The target is a type II toxin-antitoxin system RelE/ParE family toxin from the Terrabacteria group; the sequence may be one domain of it.

Target sequence: MRYRIRFTAEAQREGNRLPGHVRQRILRLVEGQAADPYPTEAVELRDCPGFHRIRVDRRRLVYFVDEDAGIVWIIRTGLKHGPEFYQDLPSPG

Starting minibinder: QEQSAGSELLRLIRAYKKEMRKALKKGGKKGKSYKKARREYSRKIRAALERYARREELRERAKKKDEDEDEED

Predicted complex (target, then binder):
Amino acid sequence: MRYRIRFTAEAQREGNRLPGHVRQRILRLVEGQAADPYPTEAVELRDCPGFHRIRVDRRRLVYFVDEDAGIVWIIRTGLKHGPEFYQDLPSPG
Amino acid sequence: QEQSAGSELLRLIRAYKKEMRKALKKGGKKGKSYKKARREYSRKIRAALERYARREELRERAKKKDEDEDEED
């Protein structure tokens, strides 16, 4: 594996509240990110360098790729519309 | 309650967006200025995320201690 995966506490709490099938899909995506954090379905957030999202059903997996440390930080896992922290991050707009 | 990780990240993103734009004008993505700015940005984002992770670890440890004192299950 090339990247270490870290979850924020918020992402963990969101993941624990997801329907089981959604959580399993997210876990599979995250596991793949250790080898390749840039799959075709990932979109880099336009106004947030290094932050990416993948849509899972009507939810979003949002993560930050730290190339220097070799870490993928899972930021959000359960947002039904744009990430809730979009209030705290620039809108992709 | 504490400020969200998103609020801290947004501030860092705003602060470095302008610097990265200037660095791109100087020498593009292969230039020294861009590489330095991007590295500093990534370092600060990492530090913020690690700080929030540490605070959550301490909060969980404190919560577990309170639960042990009040009830066992």
């Amino acid at each position: 594996m090339r990247y270490r995966i870290r979850f924020t506490a918020e992402a963990q709490r969101e993941g624990n509240r997801l329907p089981g099938h959604v959580r399993q899909r997210i876990l599979r995506l995250v596991e793949g990110q250790a080898a390749d954090p840039y799959p075709t379905e990932a979109v880099e957030l336009r106004d947030c360098p290094g932050f990416h999202r993948i849509r899972v059903d009507r939810r979003r997996l949002v993560y930050f790729v730290d190339e220097d440390a070799g870490i993928v930080w899972i930021i959000r896992t359960g947002l039904k519309h744009g990430p809730e922290f979009y209030q705290d991050l620039p809108s992709p707009g | 309650q504490e400020q969200s990780a998103g609020s801290e990240l947004l501030r860092l993103i705003r602060a470095y967006k302008k610097e990265m734009r200037k660095a791109l004008k100087k020498g593009g993505k292969k230039g020294k200025s861009y590489k330095k700015a991007r590295r500093e940005y990534s370092r600060k984002i990492r530090a913020a995320l690690e700080r929030y992770a540490r605070r959550e670890e301490l909060r969980e440890r404190a919560k577990k201690k309170d639960e042990d004192e009040d009830e066992e299950d």

Every structure here is computed, and whether a substitution raises, lowers or preserves binding is also judged by computation, not by measurement.

## Step 1: L10I, R39E, L49I, E56K

The baseline is the starting binder. In its first helix, Leu10 rests against the target's Asp88, Leu89 and Pro90. In its second helix, Leu49 covers Trp73 and Ile75, Glu56 sits on Ala9 with a salt bridge to Arg13, and Arg39 only grazes Asp68.

With L10I, R39E, L49I and E56K in place, the binder is predicted to fall far short of the baseline, which stays as it is. The model finds no placement it can trust, so there are no new contacts to read. One likely contributor is E56K, which swaps an attraction to Arg13 for a repulsion, but four substitutions moved together.

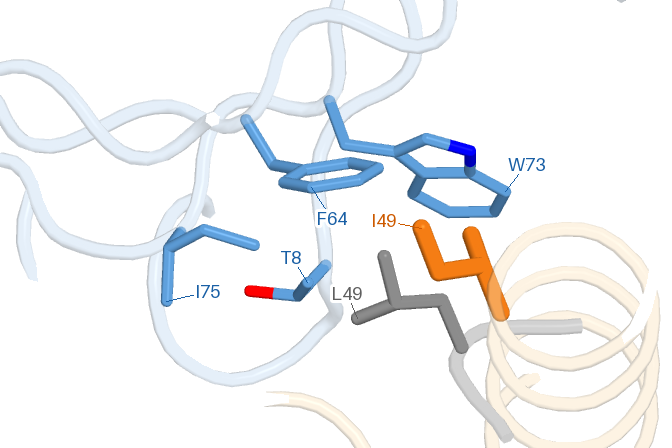
Close-up of L49I, laid onto the earlier design's pose: old side chain gray, new one orange, and target residues Thr8, Phe64, Trp73 and Ile75 blue. Only one of the repeated predictions is pictured each time, with dashes for its possible hydrogen bonds; the text goes by what most predictions agree on, which may be fewer bonds.

## Step 2: I13L, R39G, L49A, E50Y

Ile13, on helix 1, packs against the target's Cys48 and Phe51. On helix 2, Leu49 covers Trp73 and Ile75, Glu50 also lies on Trp73, and Arg39 has its faint touch on Asp68.

The predicted outcome of I13L, R39G, L49A and E50Y for engagement of the target is a large loss, and the baseline stands. Again the complex has no dependable pose. L49A probably hurts by leaving less nonpolar surface against Trp73 and Ile75, though the other three can't be cleared.

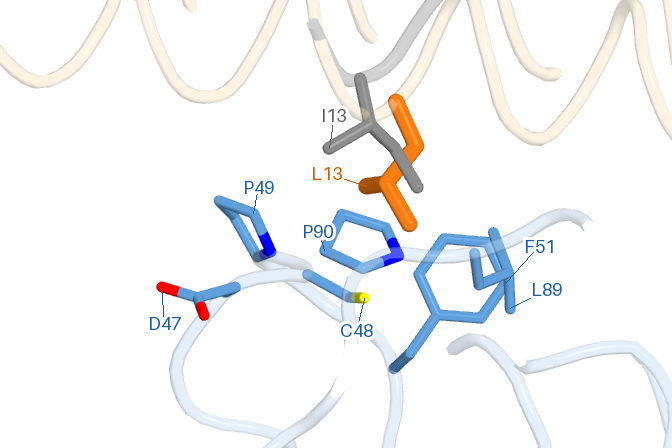
Close-up of I13L, laid onto the earlier design's pose, near target residues Cys48, Phe51 and Leu89.

## Step 3: L9F, L10V

These neighbors sit on helix 1. Leu9 packs on the target's Phe51, and Leu10 on Asp88, Leu89 and Pro90.

Binding is evaluated computationally for L9F with L10V, and the pair is predicted neither to help nor to hurt. The substitutions aren't carried forward. Phe9 now leans on Leu89 and Pro90, while Val10 keeps only a light touch on Leu89. Nearby, the binder's Tyr16 picks up Pro49, as Ile13 lets go of Phe51 and Met20 lets go of Pro49. My inference is that one set of nonpolar contacts roughly pays for the other.

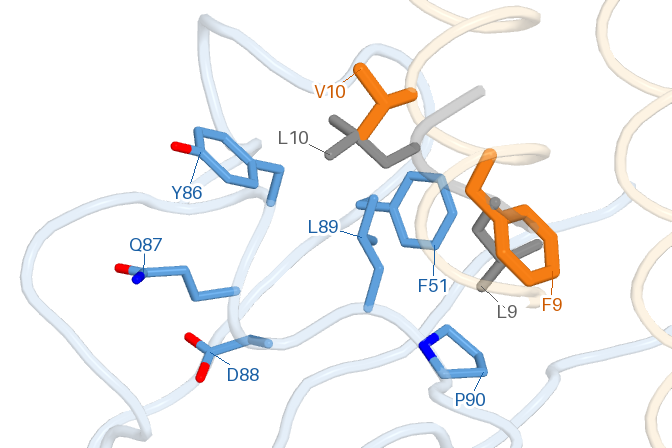
Close-up of L9F and L10V near target residues Phe51, Leu89 and Pro90.

## Step 4: K17H, E50M

Lys17, on helix 1, packs on the target's Asp47 and forms a salt bridge with it. Glu50, across on helix 2, lies against Trp73.

As for K17H with E50M, the binder ends up binding much worse, by prediction, and the baseline is kept. No reliable pose comes back. Histidine is mostly uncharged at neutral pH, so K17H likely weakens the attraction to Asp47. How much E50M adds is unknown.

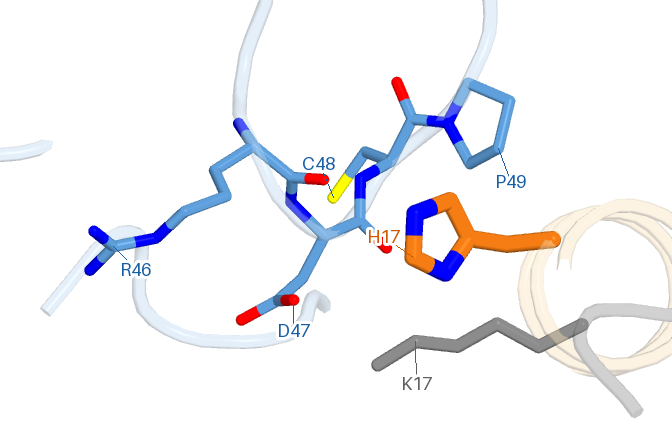
Close-up of K17H, laid onto the earlier design's pose, near target residues Asp47, Cys48 and Pro49.

## Step 5: L10F, L49I

Here are two familiar positions: Leu10 on the target's Asp88, Leu89 and Pro90, and Leu49 on Trp73 and Ile75.

If I had to sum up the prediction for L10F with L49I in a word, it'd be "worse": a plain loss, and the baseline doesn't move. The pose is too uncertain to say what Phe10 or Ile49 touches. Both replacements are still nonpolar, so lost greasiness isn't an obvious culprit, and the contacts don't explain the result.

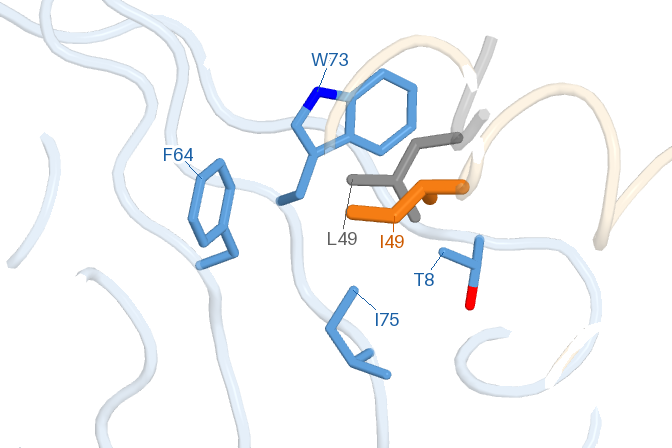
Close-up of L49I near target residues Thr8, Phe64, Trp73 and Ile75.

## Step 6: I13M, L49K

Ile13 packs on the target's Cys48 and Phe51, and Leu49 on Trp73 and Ile75. One substitution keeps a nonpolar side chain; the other brings in a positive charge.

Against the target, the I13M, L49K variant is predicted to perform far worse than the baseline, which carries on unchanged. The modelled complex doesn't settle into a believable arrangement. L49K probably costs something by putting a charge where leucine met nonpolar surface, but I13M came along with it.

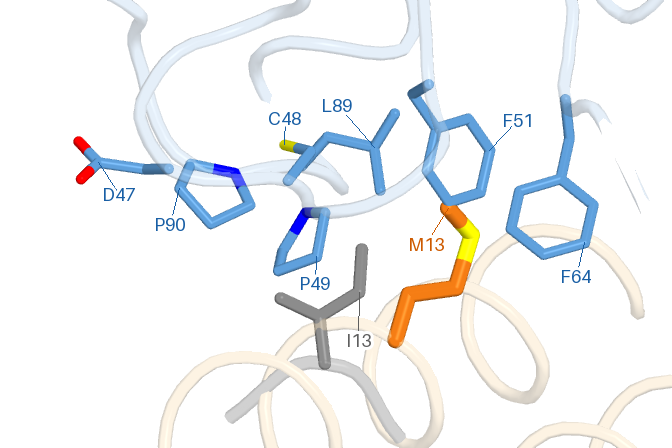
Close-up of I13M, laid onto the earlier design's pose, near target residues Cys48, Pro49 and Phe51.

## Step 7: Y41R, R46I

Both residues are on helix 2. Tyr41 packs on the target's Pro49, and its side chain hydrogen-bonds to that residue's backbone. Arg46 packs on Asp66 and Ala69 and makes a salt bridge with Asp66.

With Y41R and R46I in place, the binder is predicted to underperform the baseline by a wide margin, so neither is kept. We get no pose worth interpreting. R46I removes the positive charge that answers Asp66, a likely part of the cost. Y41R also gives up an aromatic ring beside Pro49, and the two effects can't be separated here.

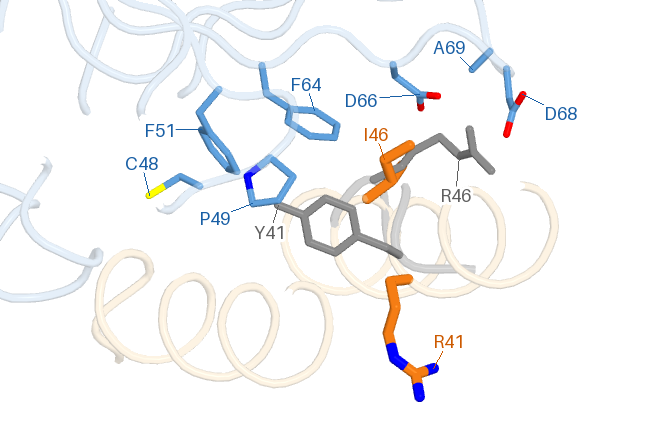
Close-up of Y41R and R46I, laid onto the earlier design's pose, near target residues Pro49, Asp66 and Ala69.

## Step 8: S7E, I13A, R46E, L49F

Ser7, near the start of helix 1, just brushes the target's Asp88. Ile13 packs on Cys48 and Phe51, Arg46 pairs with Asp66 and touches Ala69, and Leu49 covers Trp73 and Ile75.

The predicted outcome of S7E, I13A, R46E and L49F for engagement of the target is another large loss, and the baseline remains. The new side chains have no contacts we can rely on. R46E likely matters, since it sets a negative charge facing Asp66 in place of a positive one. Still, this is a bundle of four.

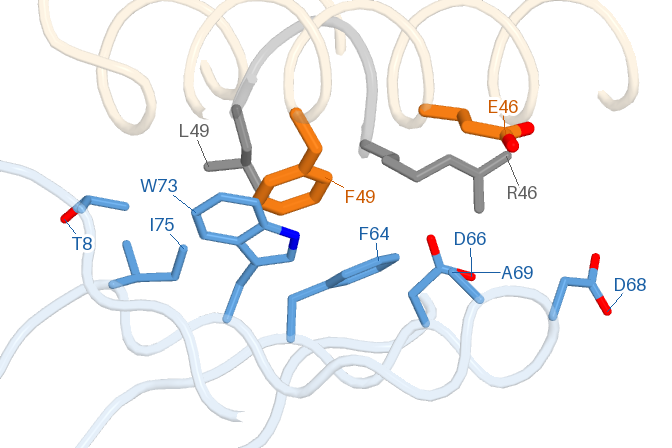
Close-up of R46E and L49F near target residues Asp66, Ala69, Trp73 and Ile75.

## Step 9: L49S, E56F

Leu49 lies on the target's Trp73 and Ile75. Further along helix 2, Glu56 packs on Ala9 and forms its salt bridge with Arg13.

Binding is evaluated computationally for L49S with E56F, and the pair is predicted to hurt it badly. The baseline holds. Once more, the model can't place the complex with confidence. Serine is small and polar, so it probably covers Trp73 and Ile75 poorly, while E56F drops the charge that met Arg13. Either could be responsible.

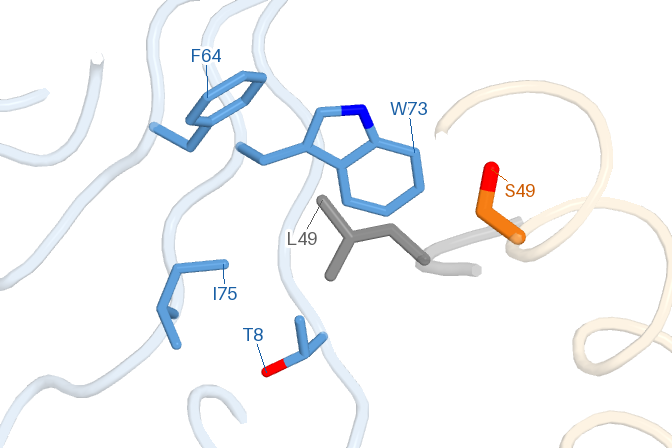
Close-up of L49S, laid onto the earlier design's pose, near target residues Thr8, Phe64, Trp73 and Ile75.

## Step 10: K17R, K29M, Y41F, I45V

Lys17 has its salt bridge with the target's Asp47. Tyr41 packs on Pro49 and bonds to its backbone. Ile45, one turn along helix 2, packs on Phe51 and Phe64. Lys29, in the loop between the helices, has no steady contact with the target.

As for K17R, K29M, Y41F and I45V together, the binder ends up binding worse, by prediction, and none is carried forward. This time we can look at the contacts. The pose shifts, and Arg17 lands on Tyr86 instead of Asp47. Phe41 reaches Cys48, Pro49 and Phe51; Val45 keeps both phenylalanines; Met29 still touches nothing steadily. Elsewhere, Ile13 loses Phe51, Met20 loses Pro49 and Arg46 loses Ala69. The missing Asp47 salt bridge is a reasonable suspect, not a proven one.

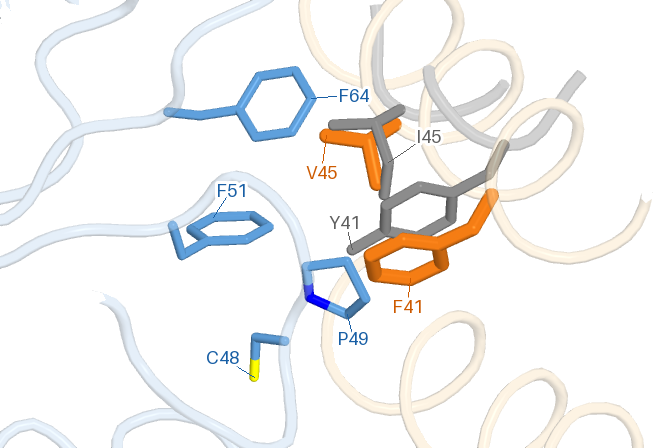
Close-up of Y41F and I45V near target residues Cys48, Pro49, Phe51 and Phe64.

## Step 11: S7Y, L10V, I13Y, A53Y

Three of these are on helix 1: Ser7 brushing the target's Asp88, Leu10 on Asp88, Leu89 and Pro90, and Ile13 on Cys48 and Phe51. The fourth, Ala53 on helix 2, packs on Trp73.

If I had to sum up the prediction for S7Y, L10V, I13Y and A53Y in a word, it'd be "worse", and by a lot. The baseline stays put. There's no trustworthy pose to inspect. Three tyrosines add a good deal of bulk, which may not fit where smaller side chains sat, but nothing here says which one matters.

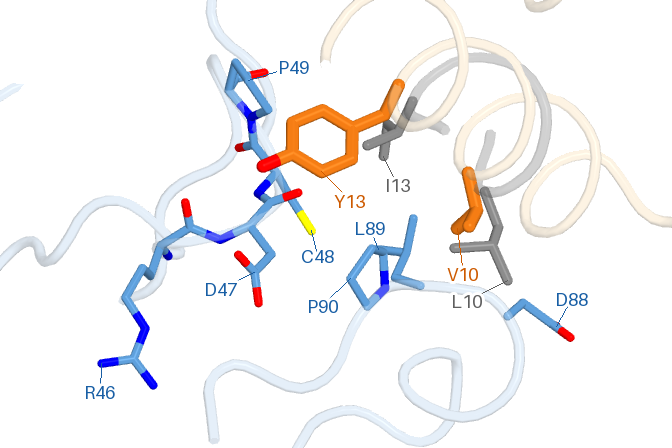
Close-up of L10V and I13Y, laid onto the earlier design's pose, near target residues Cys48, Pro49, Leu89 and Pro90.

## Step 12: G6N, L49Q

Gly6, at the start of helix 1, lightly touches the target's Asp88 and Leu89. Leu49 packs on Trp73 and Ile75.

Against the target, the G6N, L49Q variant is predicted to perform worse than the baseline, which we keep. The pose shifts. Gln49 holds Trp73, adds Thr8, and its side chain hydrogen-bonds to the backbone of Ala9, but Ile75 is gone. Asn6 makes only faint touches, around Ala9, Glu10, Arg13 and Pro90. Tyr16 gains Cys48 and Pro49, including a bond to the Pro49 backbone. Against that, Ile13 loses Cys48, Lys17 its salt bridge with Asp47, and Tyr41 its hydrogen bond. The likely reading is that the new polar contacts don't repay those losses.

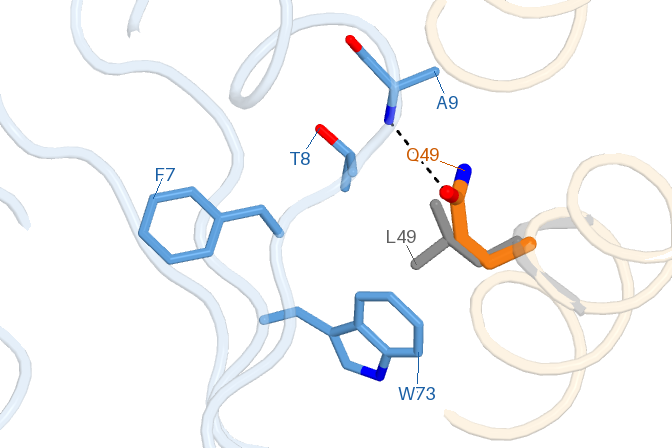
Close-up of L49Q, with the old binder laid onto the new pose, near target residues Thr8, Ala9 and Trp73.

## Step 13: L10M, L49M

Two leucines become methionines: Leu10, on the target's Asp88, Leu89 and Pro90, and Leu49, on Trp73 and Ile75.

With L10M and L49M in place, the binder is predicted to underperform the baseline by a large margin, and the baseline is unchanged. The model offers no firm pose. Methionine is nonpolar too, so simple polarity doesn't account for this, and the contacts can't tell us more.

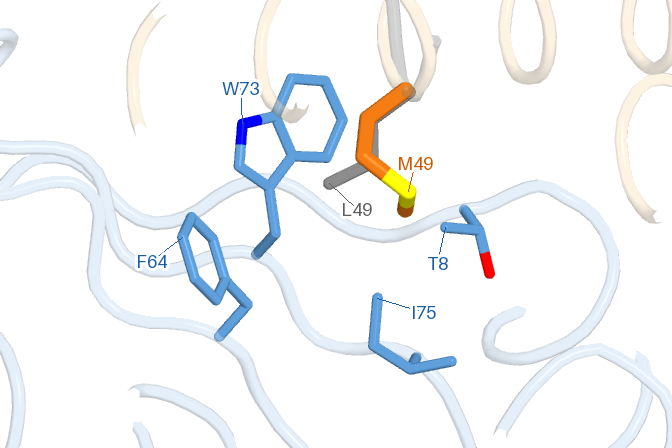
Close-up of L49M near target residues Thr8, Phe64, Trp73 and Ile75.

## Step 14: L12I, Y52H

Neither residue has a steady contact with the target in the baseline. Leu12 is on helix 1, Tyr52 on helix 2.

The predicted outcome of L12I with Y52H for engagement of the target is an improvement, so both substitutions join the baseline. Ile12 still touches nothing steadily. His52 now packs on the target's Glu10 and hydrogen-bonds to it. That new polar contact with an acidic residue plausibly explains the gain, although L12I hasn't been tested apart from it.

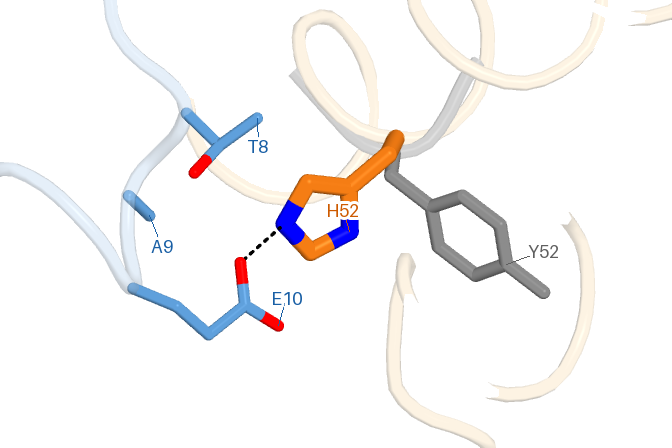
Close-up of Y52H near target residues Thr8, Ala9 and Glu10.

## Step 15: S7A, R46A

In the new baseline, Ser7 has no steady target contact. Arg46 keeps its salt bridge with the target's Asp66 and packs on Ala69.

Binding is evaluated computationally for S7A with R46A, and the pair is predicted to hurt it. Both are dropped. Ala7 still makes no steady contact, and Ala46 merely packs on Asp66. The shifted pose does bring Leu49 onto Phe64 and Ala53 onto Trp73, yet that doesn't rescue the design. Loss of the positive charge at 46 is the likeliest reason, given how little Ser7 was touching.

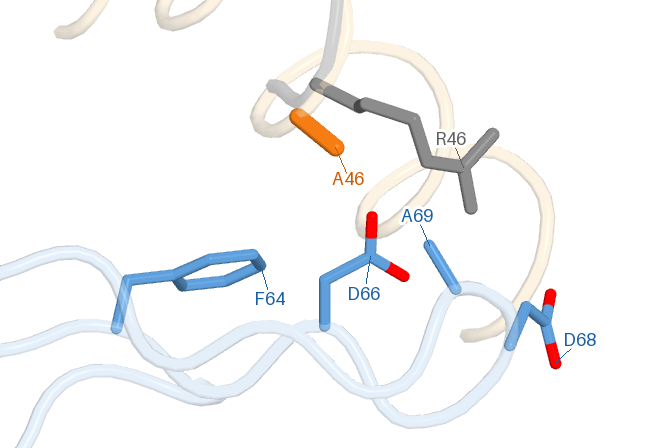
Close-up of R46A near target residues Phe64, Asp66, Asp68 and Ala69.

## Step 16: L10R, E60R

By now Leu10 only grazes the target's Asp88. Glu60, near the far end of helix 2, has no steady contact.

As for L10R with E60R, the binder ends up binding better, by prediction, and both arginines enter the baseline. The contacts hardly change: Arg10 still just grazes Asp88, and Arg60 touches nothing steadily. So the contacts don't explain the gain, and we can't say which arginine brings it.

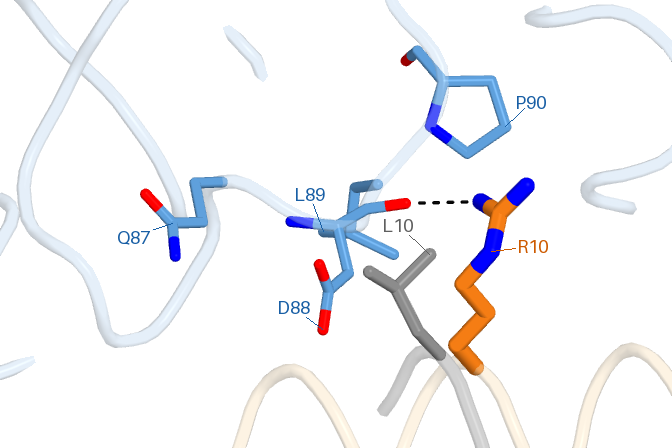
Close-up of L10R near target residues Gln87, Asp88, Leu89 and Pro90.

## Step 17: Y41F, S42L, I45V, A53H

All four are on helix 2. Tyr41 packs on the target's Pro49 and bonds to its backbone, Ser42 lightly touches Phe64 and Asp66, Ile45 packs on Phe51 and Phe64, and Ala53 brushes Arg6 and Trp73.

If I had to sum up the prediction for Y41F, S42L, I45V and A53H in a word, it'd be "better", and all four are carried forward. Phe41 packs on Cys48, Pro49 and Phe51, Leu42 on Pro49 and Phe64, and His53 more fully on Arg6 and Trp73. Val45 keeps its two phenylalanines. The pose shifts, and Ser4, with the backbones of Ala5 and Gly6, now hydrogen-bonds to Glu10. In exchange, Ile13 loses Phe51, Arg46 loses Ala69 and Leu49 loses Ile75. Broader nonpolar and aromatic cover probably helps, but the credit belongs to the group.

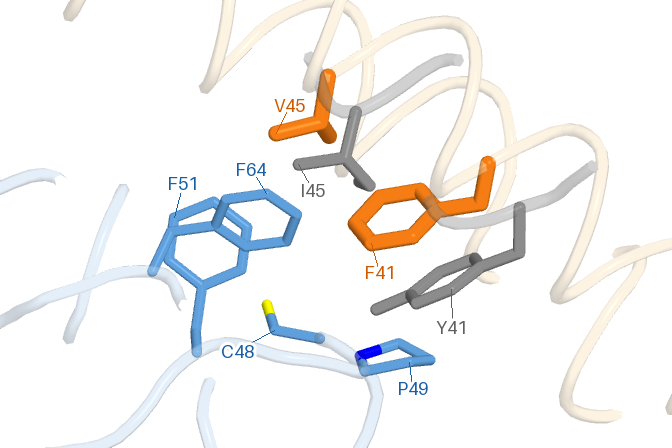
Close-up of Y41F and I45V near target residues Cys48, Pro49, Phe51 and Phe64.

## Step 18: G6R, S7E, R38L, V45I

Gly6 now has its backbone hydrogen bond to the target's Glu10, and Ser7 lightly touches the same residue. On helix 2, Arg38 packs on Pro49 and Val45 on Phe51 and Phe64.

Against the target, the G6R, S7E, R38L, V45I variant is predicted to perform far worse than the baseline, so none is kept. No convincing pose emerges. S7E likely works against the design by bringing a negative charge near Glu10, though it shares the blame with three others.

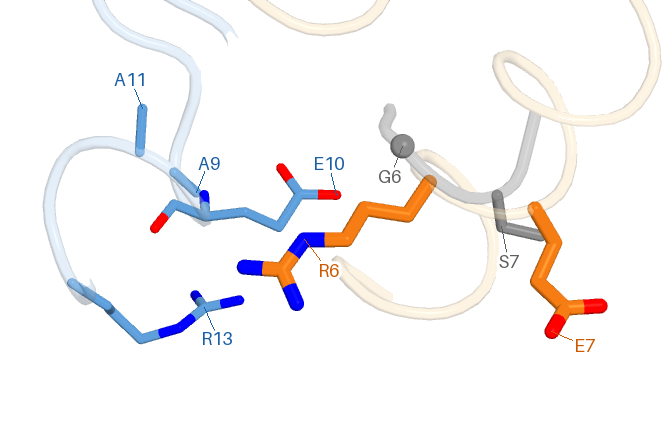
Close-up of G6R and S7E, laid onto the earlier design's pose, near target residues Ala9, Glu10 and Arg13.

## Where the design ends up

The best design is the one from step 17. It carries L10R, L12I, Y41F, S42L, I45V, Y52H, A53H and E60R, and is predicted to bind far better than the start.

Final binder: QEQSAGSELRRIIRAYKKEMRKALKKGGKKGKSYKKARREFLRKVRAALERHHRREELRRRAKKKDEDEDEED

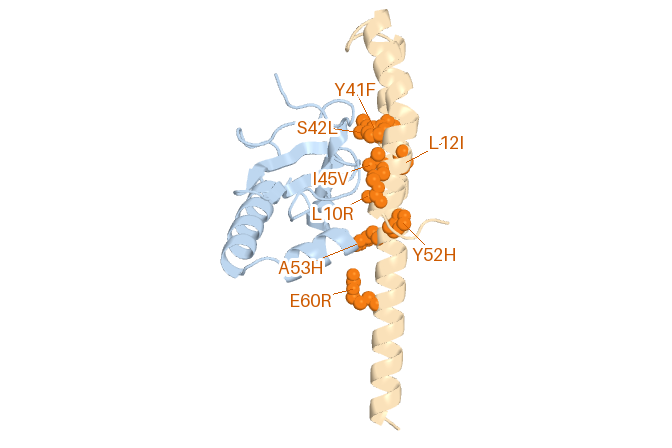
The whole final complex, with the target pale blue, the binder pale orange, and side chains that differ from the start shown as orange spheres.

## What this target wants from a binder

The predictions favor a nonpolar stripe on helix 2 facing the target's Cys48, Pro49, Phe51, Phe64 and Trp73. Phe41, Leu42, Val45 and Leu49 fill it, with His53 beside Trp73 and Arg6. Position 49 looks the most demanding: isoleucine, alanine, lysine, phenylalanine, serine, glutamine and methionine all appear in variants predicted to be worse. Each had company, so that is a strong hint, not proof. Keep leucine there.

Position 46 favors arginine, facing Asp66 and Asp68. Isoleucine, glutamate and alanine all coincide with losses. On helix 1, Lys17 sits by Asp47 and is best left alone, since histidine and arginine both came with losses; Arg21 makes the salt bridge with Asp47 in the final model. Ile13 also looks worth keeping, as leucine, methionine, alanine and tyrosine all came in losing groups.

Near Glu10, the final model relies on Ser4 and the backbones of Ala5 and Gly6. His52's contact there doesn't persist into the final interface. Avoid adding negative charge at position 7, and keep glutamate at 50, which ends up paired with Arg6, and at 56, on Ala9.

Position 10 is more forgiving: valine was neutral in one pair, and arginine arrived with a gain. And context counts. Y41F and I45V sat in a losing group once and a winning group later, so judge a substitution by the company it keeps.